Mutating an antibody Fv against ribonuclease VapC41

The target was VapC41, a ribonuclease from Planctomycetia, or possibly one domain of it. Its site spanned several helices and loops, with hydrophobic side chains lying among charged ones. All structures and binding outcomes described here came from computation, not measurement.

Target sequence: MHLPYVNLWLALIFDTHFHHSSAKEWFDNVAAGTCNFCRMTQQGFFRLVTNPSVLNDETLTLREAWDTWDRMLSDPRIGFVGEPENIESQWRNFTERDSFSNKVWSDAYLAALAKAADMELVTFDRSFAQYEGLNCNILS

Starting Fv: VH: DVQLQESGPGLVKPSQSLSLTCTVTGYSITDAGLLNWIRQFPGNELEWMGYIHSSGSTDYNPSLKSRISITRDTSKNQFFLQLNPVTTEDTATYYCARNPLGGRGFRYWGQGTLVTVSA VL: DIKMTQSPSLMSASPGEKVTMTCSASSSPLFLYWYQQKPRSSPKPWIYLASNLASGVPARFSGSGSGTSYSLTISSMEAEDAATYYCQQRSFFSYTFGAGTKLEIK

Folding the sequences together gives this model.
Amino acid sequence: MHLPYVNLWLALIFDTHFHHSSAKEWFDNVAAGTCNFCRMTQQGFFRLVTNPSVLNDETLTLREAWDTWDRMLSDPRIGFVGEPENIESQWRNFTERDSFSNKVWSDAYLAALAKAADMELVTFDRSFAQYEGLNCNILS
Amino acid sequence: DVQLQESGPGLVKPSQSLSLTCTVTGYSITDAGLLNWIRQFPGNELEWMGYIHSSGSTDYNPSLKSRISITRDTSKNQFFLQLNPVTTEDTATYYCARNPLGGRGFRYWGQGTLVTVSA
Amino acid sequence: DIKMTQSPSLMSASPGEKVTMTCSASSSPLFLYWYQQKPRSSPKPWIYLASNLASGVPARFSGSGSGTSYSLTISSMEAEDAATYYCQQRSFFSYTFGAGTKLEIK
Repeated sequence: MHLPYVNLWLALIFDTHFHHSSAKEWFDNVAAGTCNFCRMTQQGFFRLVTNPSVLNDETLTLREAWDTWDRMLSDPRIGFVGEPENIESQWRNFTERDSFSNKVWSDAYLAALAKAADMELVTFDRSFAQYEGLNCNILS
Repeated sequence: DVQLQESGPGLVKPSQSLSLTCTVTGYSITDAGLLNWIRQFPGNELEWMGYIHSSGSTDYNPSLKSRISITRDTSKNQFFLQLNPVTTEDTATYYCARNPLGGRGFRYWGQGTLVTVSA
Repeated sequence: DIKMTQSPSLMSASPGEKVTMTCSASSSPLFLYWYQQKPRSSPKPWIYLASNLASGVPARFSGSGSGTSYSLTISSMEAEDAATYYCQQRSFFSYTFGAGTKLEIK
């Protein structure tokens, strides 16, 4: 069971993306029903694909973002996972430390979701290696 | 304006190698995008053959993977198709095409060059 | 691999007629495009993301559809619209064209 971070979903969708080849190679080997969005990655995906500062001329309208979503979910490999009931304990484990950060909360939440749901987090972002005990696959 | 122009021999013998050049003007081939080869058979069917990404990575149509190579020379702003070996079934008009953005499809096309494979 | 089926393979229309052609996919593609090709010319971008007109395409053209079923419509046929129209899909793994619809002027 896999939980891709938003940057992997963008790399899959946009074939001009720098990491497209890496994302495609990984996704080629994914079994049916094992590659999941959650609400947070869905929301993150929508925010990025409709942001002209991120996608410039590739920017989608709100309607196009929903159309793309529907097309993605029609692939039998892609599913959706809800929030586990015990997520707060995992989220606390990943963030209960003596440091200052206002930017860690969303990434740690996703890591906690992956951990609590016993899923592999898949990303290009090396910062996810900081989460001890997380089953994480960092692509390059 | 972005322009792509195919060049190479119009006649190739079976079992030999087909080599084509796409010369690009108005755009640096190291800028973001995909540089594609697409062919059109005499029956008008279109087939995507493969691309070279701005990063230098390649991807090929599985039906051609054992015979195709796409490369580039960034100093000449050119990219190349090699198909080896060829058969008469490889007779087609060959296009180079650029996809600068993934959501816009094959936006810029060359004029095409006919390659006939015959003894 | 997603198979694209265009219908009809050949059609004709009088000036002013509404024209509709279809493109169906064996499974839902991520993106759907249309190209116009005239004799001795390369294909031209015509519609991208199923419904957006490429630069320079007359407003009488429209695209629609979702899932596995798509269409290209000309609200009022003009002689310059006689051409072959190809749909093309992009999925995670493949780029596949339909066989084309040849549109002739009566």

Binder residues are marked HC (heavy chain) or LC (light chain), and unmarked residues are the target's. Numbering is sequential along each chain, not by an antibody scheme. Each variant was built on and compared with the template, the best design up to that point.

The first variant carried HC G103L in CDR-H3, where the glycine had only grazed E58. Predicted affinity turned out higher, and this became the template. The leucine packed against I13, F14 and L60, and its backbone hydrogen-bonded to E58. It probably helped by covering hydrophobic surface that glycine, having no side chain, could not reach.

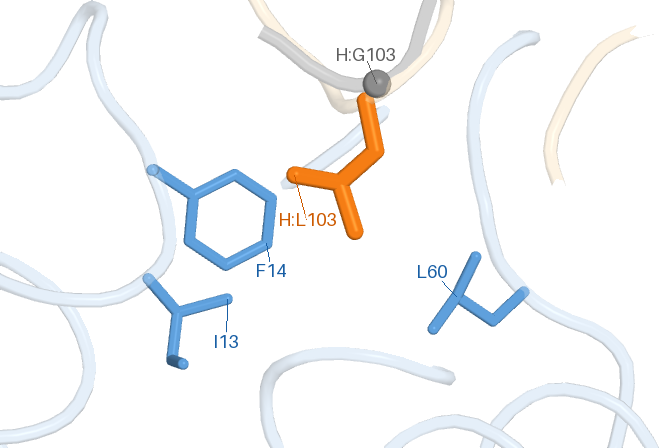
HC G103L is shown with target I13, F14 and L60, with the old side chain in gray, the new in orange and target residues in blue. Here and below, any dashes link polar atoms that lie close in one sampled model; the description keeps to bonds found in a majority of the models.

HC G33D changed a CDR-H1 glycine that brushed T16. Taken on its own, it appeared to disfavor predicted binding and was dropped. The aspartate also only brushed T16, while HC R107 lost a salt bridge to D57 and LC F92 lost contact with D75. The local contacts did not explain the result, though the loop may have needed glycine's flexibility.

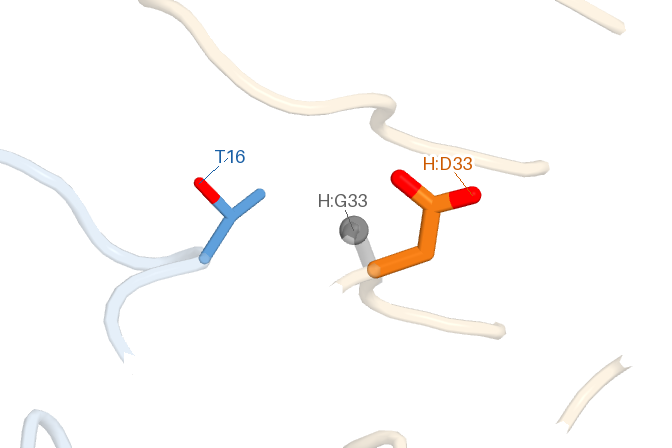
HC G33D is shown with target T16.

LC S51H and LC N52R came together in CDR-L2. The serine had no lasting target contact, and the asparagine hydrogen-bonded to and rested against E64. The likely effect was stronger binding in the model, and both entered the template. The histidine packed on and hydrogen-bonded to E64, while the arginine formed a salt bridge with it and a hydrogen bond to the T59 backbone. Surrounding a carboxylate with donors and positive charge plausibly helped, but neither mutation could be credited separately.

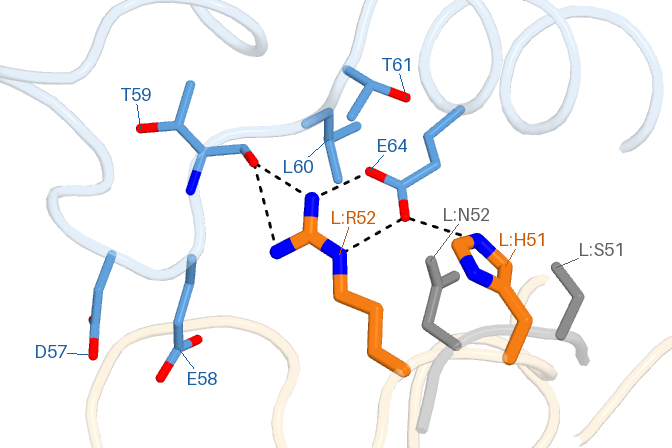
LC S51H and LC N52R are shown with target T59, E64 and their neighbors.

LC F93S replaced a CDR-L3 phenylalanine lying against K24, F27 and D28. It rendered the binder stickier toward the target, as modelled, and was kept. The serine scarcely reached K24, so new contacts could not account for the gain. Perhaps a bulky ring had been a poor match for the charged K24 and D28.

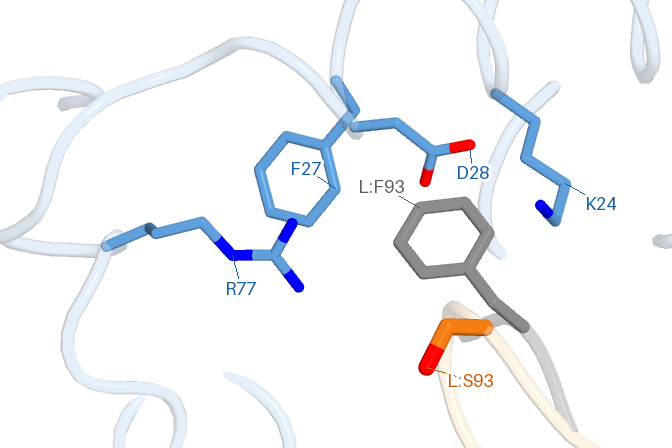
LC F93S is shown with target K24, F27, D28 and R77.

HC G102Y altered a CDR-H3 glycine in faint contact with D15, T16 and E58. Predicted binding rose, and the variant became the template. The tyrosine packed against F14 and L55 and made a backbone hydrogen bond to E58, while neighboring HC L101 gained one to T16. Filling this space probably seated the loop more snugly.

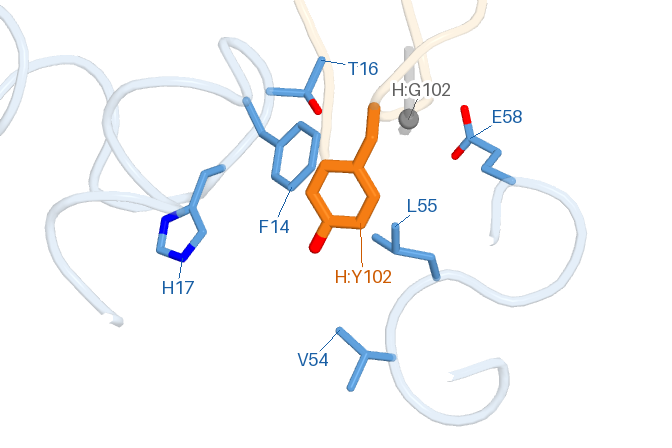
HC G102Y is shown with target F14, L55, E58 and nearby residues.

HC S55E and HC D59Y were paired in CDR-H2, where the serine skimmed F18 and S21 and the aspartate formed a salt bridge with K24. The pair seemed not to matter for predicted binding, so the template stood. The glutamate lay on F18 and hydrogen-bonded to S21, and the tyrosine packed on and hydrogen-bonded to K24. These gains may simply have offset the lost salt bridge.

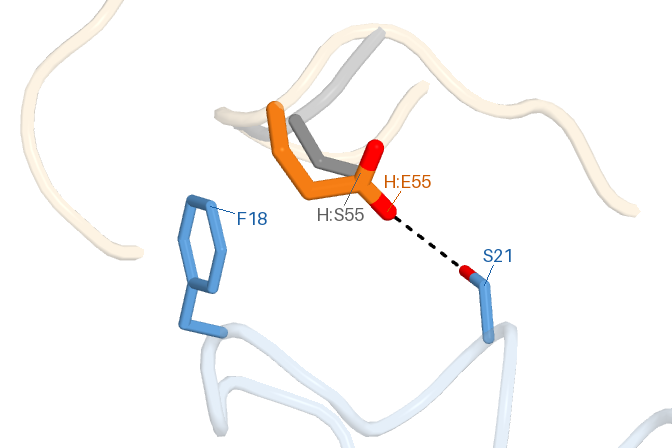
HC S55E is shown with target F18 and S21.

LC F92E replaced the CDR-L3 ring that sat against L12, F27, D75 and I78. Computed affinity turned out lower, and the mutation was discarded. The glutamate still touched F27 and formed a salt bridge with R77, but it left L12 and I78 and came near the acidic D28 and D75. Lost hydrophobic packing and charge repulsion probably outweighed the new ion pair.

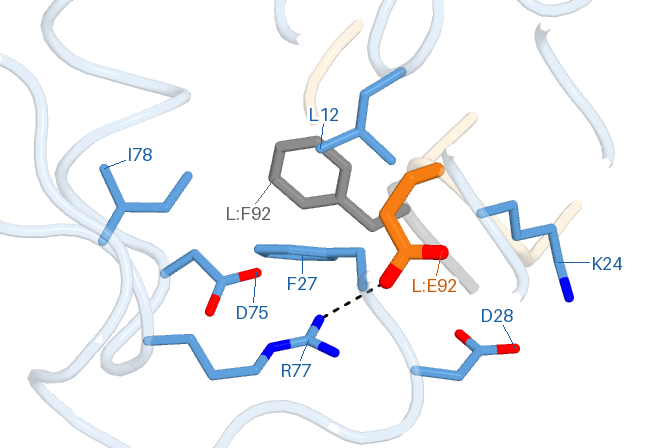
LC F92E is shown with target L12, F27, D28, D75, R77 and I78.

HC S57H was combined with HC L103K. The CDR-H2 serine had barely met S21, while the leucine packed on F14, E58 and L60. Taken together, they appeared to disfavor modelled binding, and neither was kept. The histidine rested on S21, and the lysine hydrogen-bonded to the backbone of D57, E58 and T59 but gave up F14 and L60. Losing that hydrophobic cover was a plausible cause, although the histidine could have contributed.

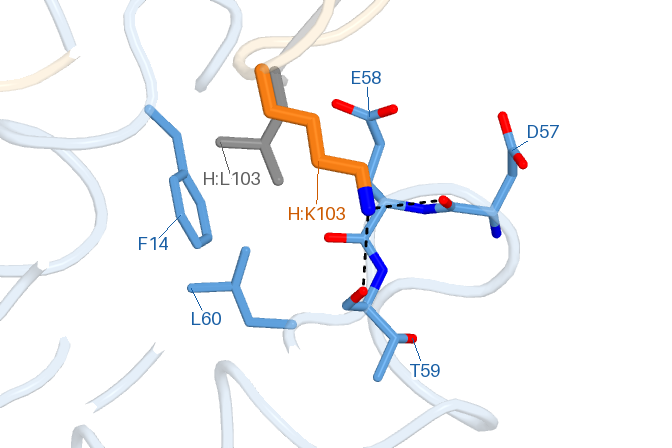
HC L103K is shown with target F14, D57, E58, T59 and L60.

HC L101E changed a CDR-H3 leucine that leaned on E58 and bonded to T16 through its backbone. Binding was predicted to be neither stronger nor weaker, and the template stayed. The glutamate retained the backbone bond, which may have mattered more than the side chain. Its like charge near E58, and lost packing on L60 elsewhere, brought no evident penalty.

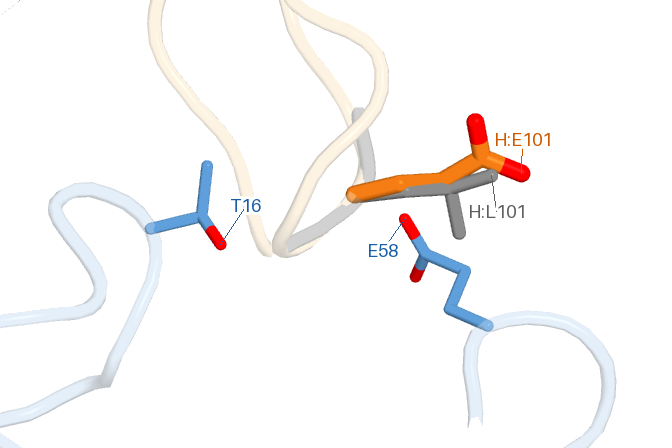
HC L101E is shown with target T16 and E58.

HC L34H and LC L30W changed both CDR1 loops. The HC leucine had packed on D15 and T16, and the LC leucine on I13, R71 and M72. The pair left the binder less sticky in the prediction and was set aside. Both new residues kept those contacts; the histidine added a hydrogen bond to D15, and the tryptophan reached D75 and bonded to the R71 backbone. However, HC L103 and LC L49 lost L60, and LC F92 lost D75. The larger rings may have shifted the fit, but the cost could not be assigned to either.

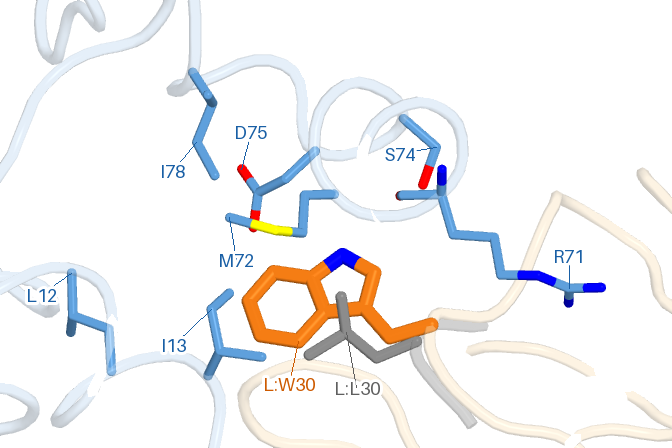
LC L30W is shown with target I13, R71, M72, D75 and their neighbors.

LC S28D replaced a CDR-L1 serine at the fringe of R71 and S74. Predicted binding stayed level, and the serine was retained. The aspartate rested on S74 without forming a salt bridge to R71, so its charge apparently went unused.

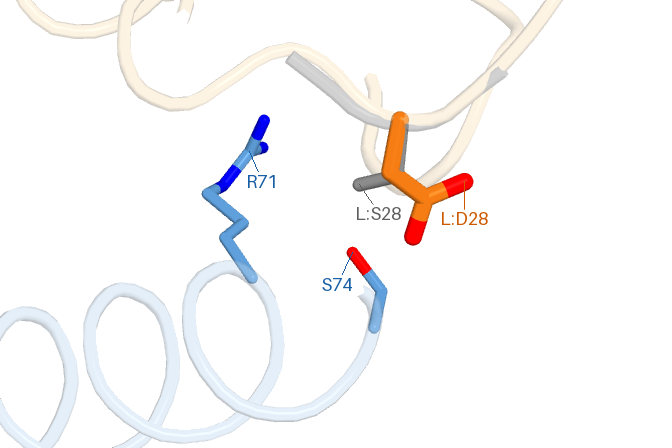
LC S28D is shown with target R71 and S74.

HC A32G trimmed a CDR-H1 alanine with no persistent target contact. It seemed not to matter for computed binding and was not adopted. The glycine made no lasting contact either, so there was presumably little to gain or lose.

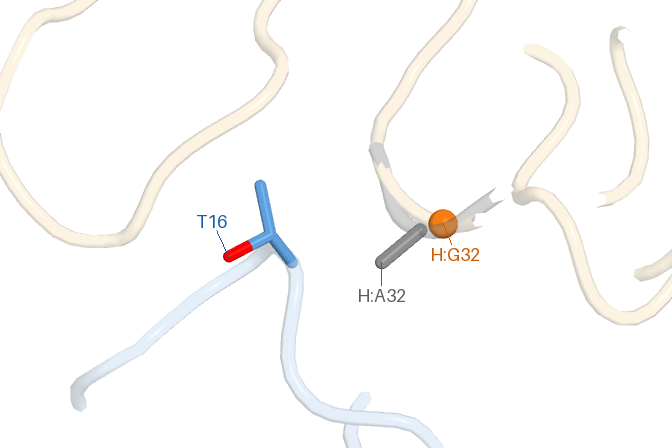
HC A32G is shown with target T16.

LC S28A returned to the serine beside R71 and S74. Predicted affinity turned out essentially unchanged, as did the template. The alanine only grazed S74. With serine, aspartate and alanine faring alike, this position probably contributed little.

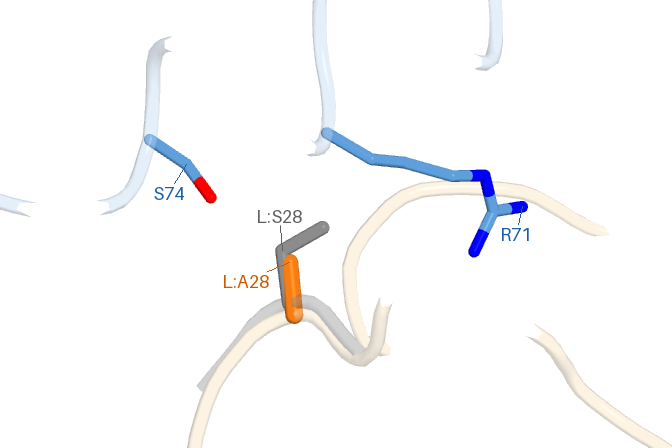
LC S28A is shown with target R71 and S74.

HC R104I replaced the CDR-H3 arginine that formed a salt bridge with D57. On its own, it appeared neutral for modelled binding and was not carried forward. The isoleucine lost the bridge but made a backbone hydrogen bond to E58. Either this compensated or the bridge had been worth little, as is common for exposed ion pairs.

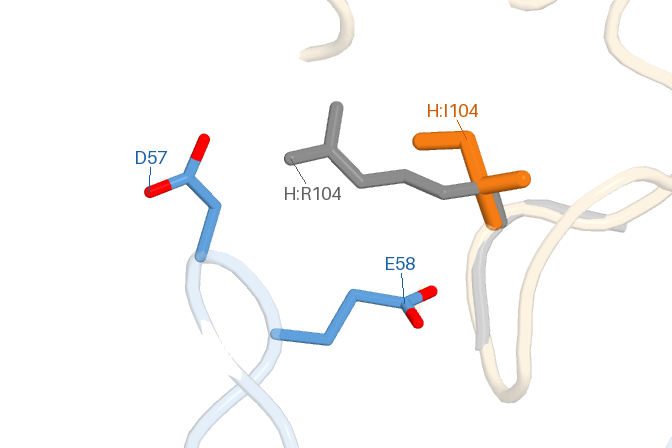
HC R104I is shown with target D57 and E58.

HC L103I swapped the leucine on F14, E58 and L60 for its isomer. The expected effect was neither stronger nor weaker binding, so leucine stayed. Isoleucine no longer packed on L60, but kept F14 and the E58 contacts, backbone bond included. Hydrophobic bulk against F14 seemed to matter more than exact shape.

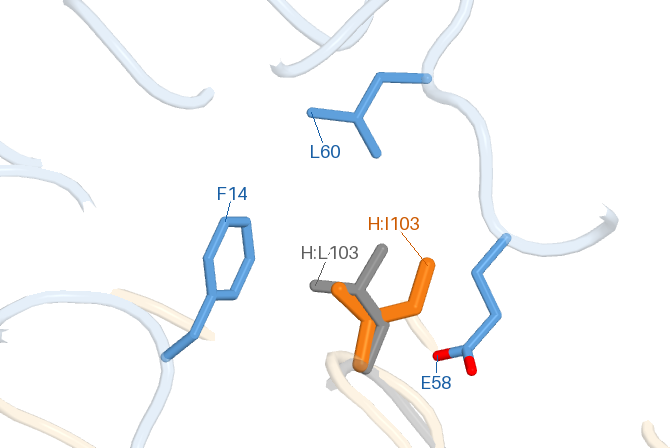
HC L103I is shown with target F14, E58 and L60.

HC Y102Q replaced the tyrosine that lay on F14 and L55 and bonded to E58 through its backbone. It made the binder no more or less sticky in the model, and the template held. Glutamine preserved those contacts and added a hydrogen bond to T16, suggesting that the position needed reach rather than an aromatic ring.

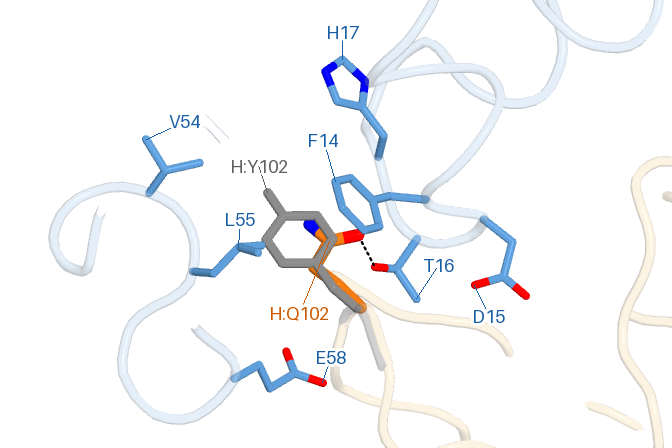
HC Y102Q is shown with target F14, T16, L55, E58 and nearby residues.

The best design overall carried HC G102Y, HC G103L, LC S51H, LC N52R and LC F93S. It was predicted to bind far better than the starting Fv, with a confidently modelled interface.

Final Fv: VH: DVQLQESGPGLVKPSQSLSLTCTVTGYSITDAGLLNWIRQFPGNELEWMGYIHSSGSTDYNPSLKSRISITRDTSKNQFFLQLNPVTTEDTATYYCARNPLYLRGFRYWGQGTLVTVSA VL: DIKMTQSPSLMSASPGEKVTMTCSASSSPLFLYWYQQKPRSSPKPWIYLAHRLASGVPARFSGSGSGTSYSLTISSMEAEDAATYYCQQRSFSSYTFGAGTKLEIK

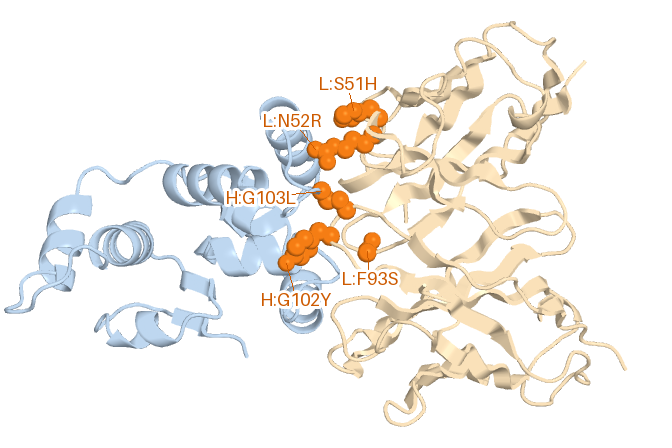
The final complex is shown with the target in pale blue, the binder in pale orange and side chains that differ from the start as orange spheres.

Overall, the predictions favored a CDR-H3 that covered F14 and hydrogen-bonded through its backbone to E58 and T16, with leucine or isoleucine at HC 103 and tyrosine or glutamine at HC 102. They favored histidine and arginine together at LC 51 and LC 52 facing E64, and phenylalanine at LC 92 against L12, F27 and I78, with a small serine beside it at LC 93. LC R90 and LC Y95 also contacted D15 but were never varied, while HC 32, HC 101, HC 104 and LC 28 tolerated the changes tried.

The predictions argued against acidic residues at LC 92 and HC 33. They also disfavored lysine at HC 103 paired with histidine at HC 57, and bulky rings introduced together at HC 34 and LC 30. Added hydrogen bonds or salt bridges generally did not pay where hydrophobic packing was lost with them.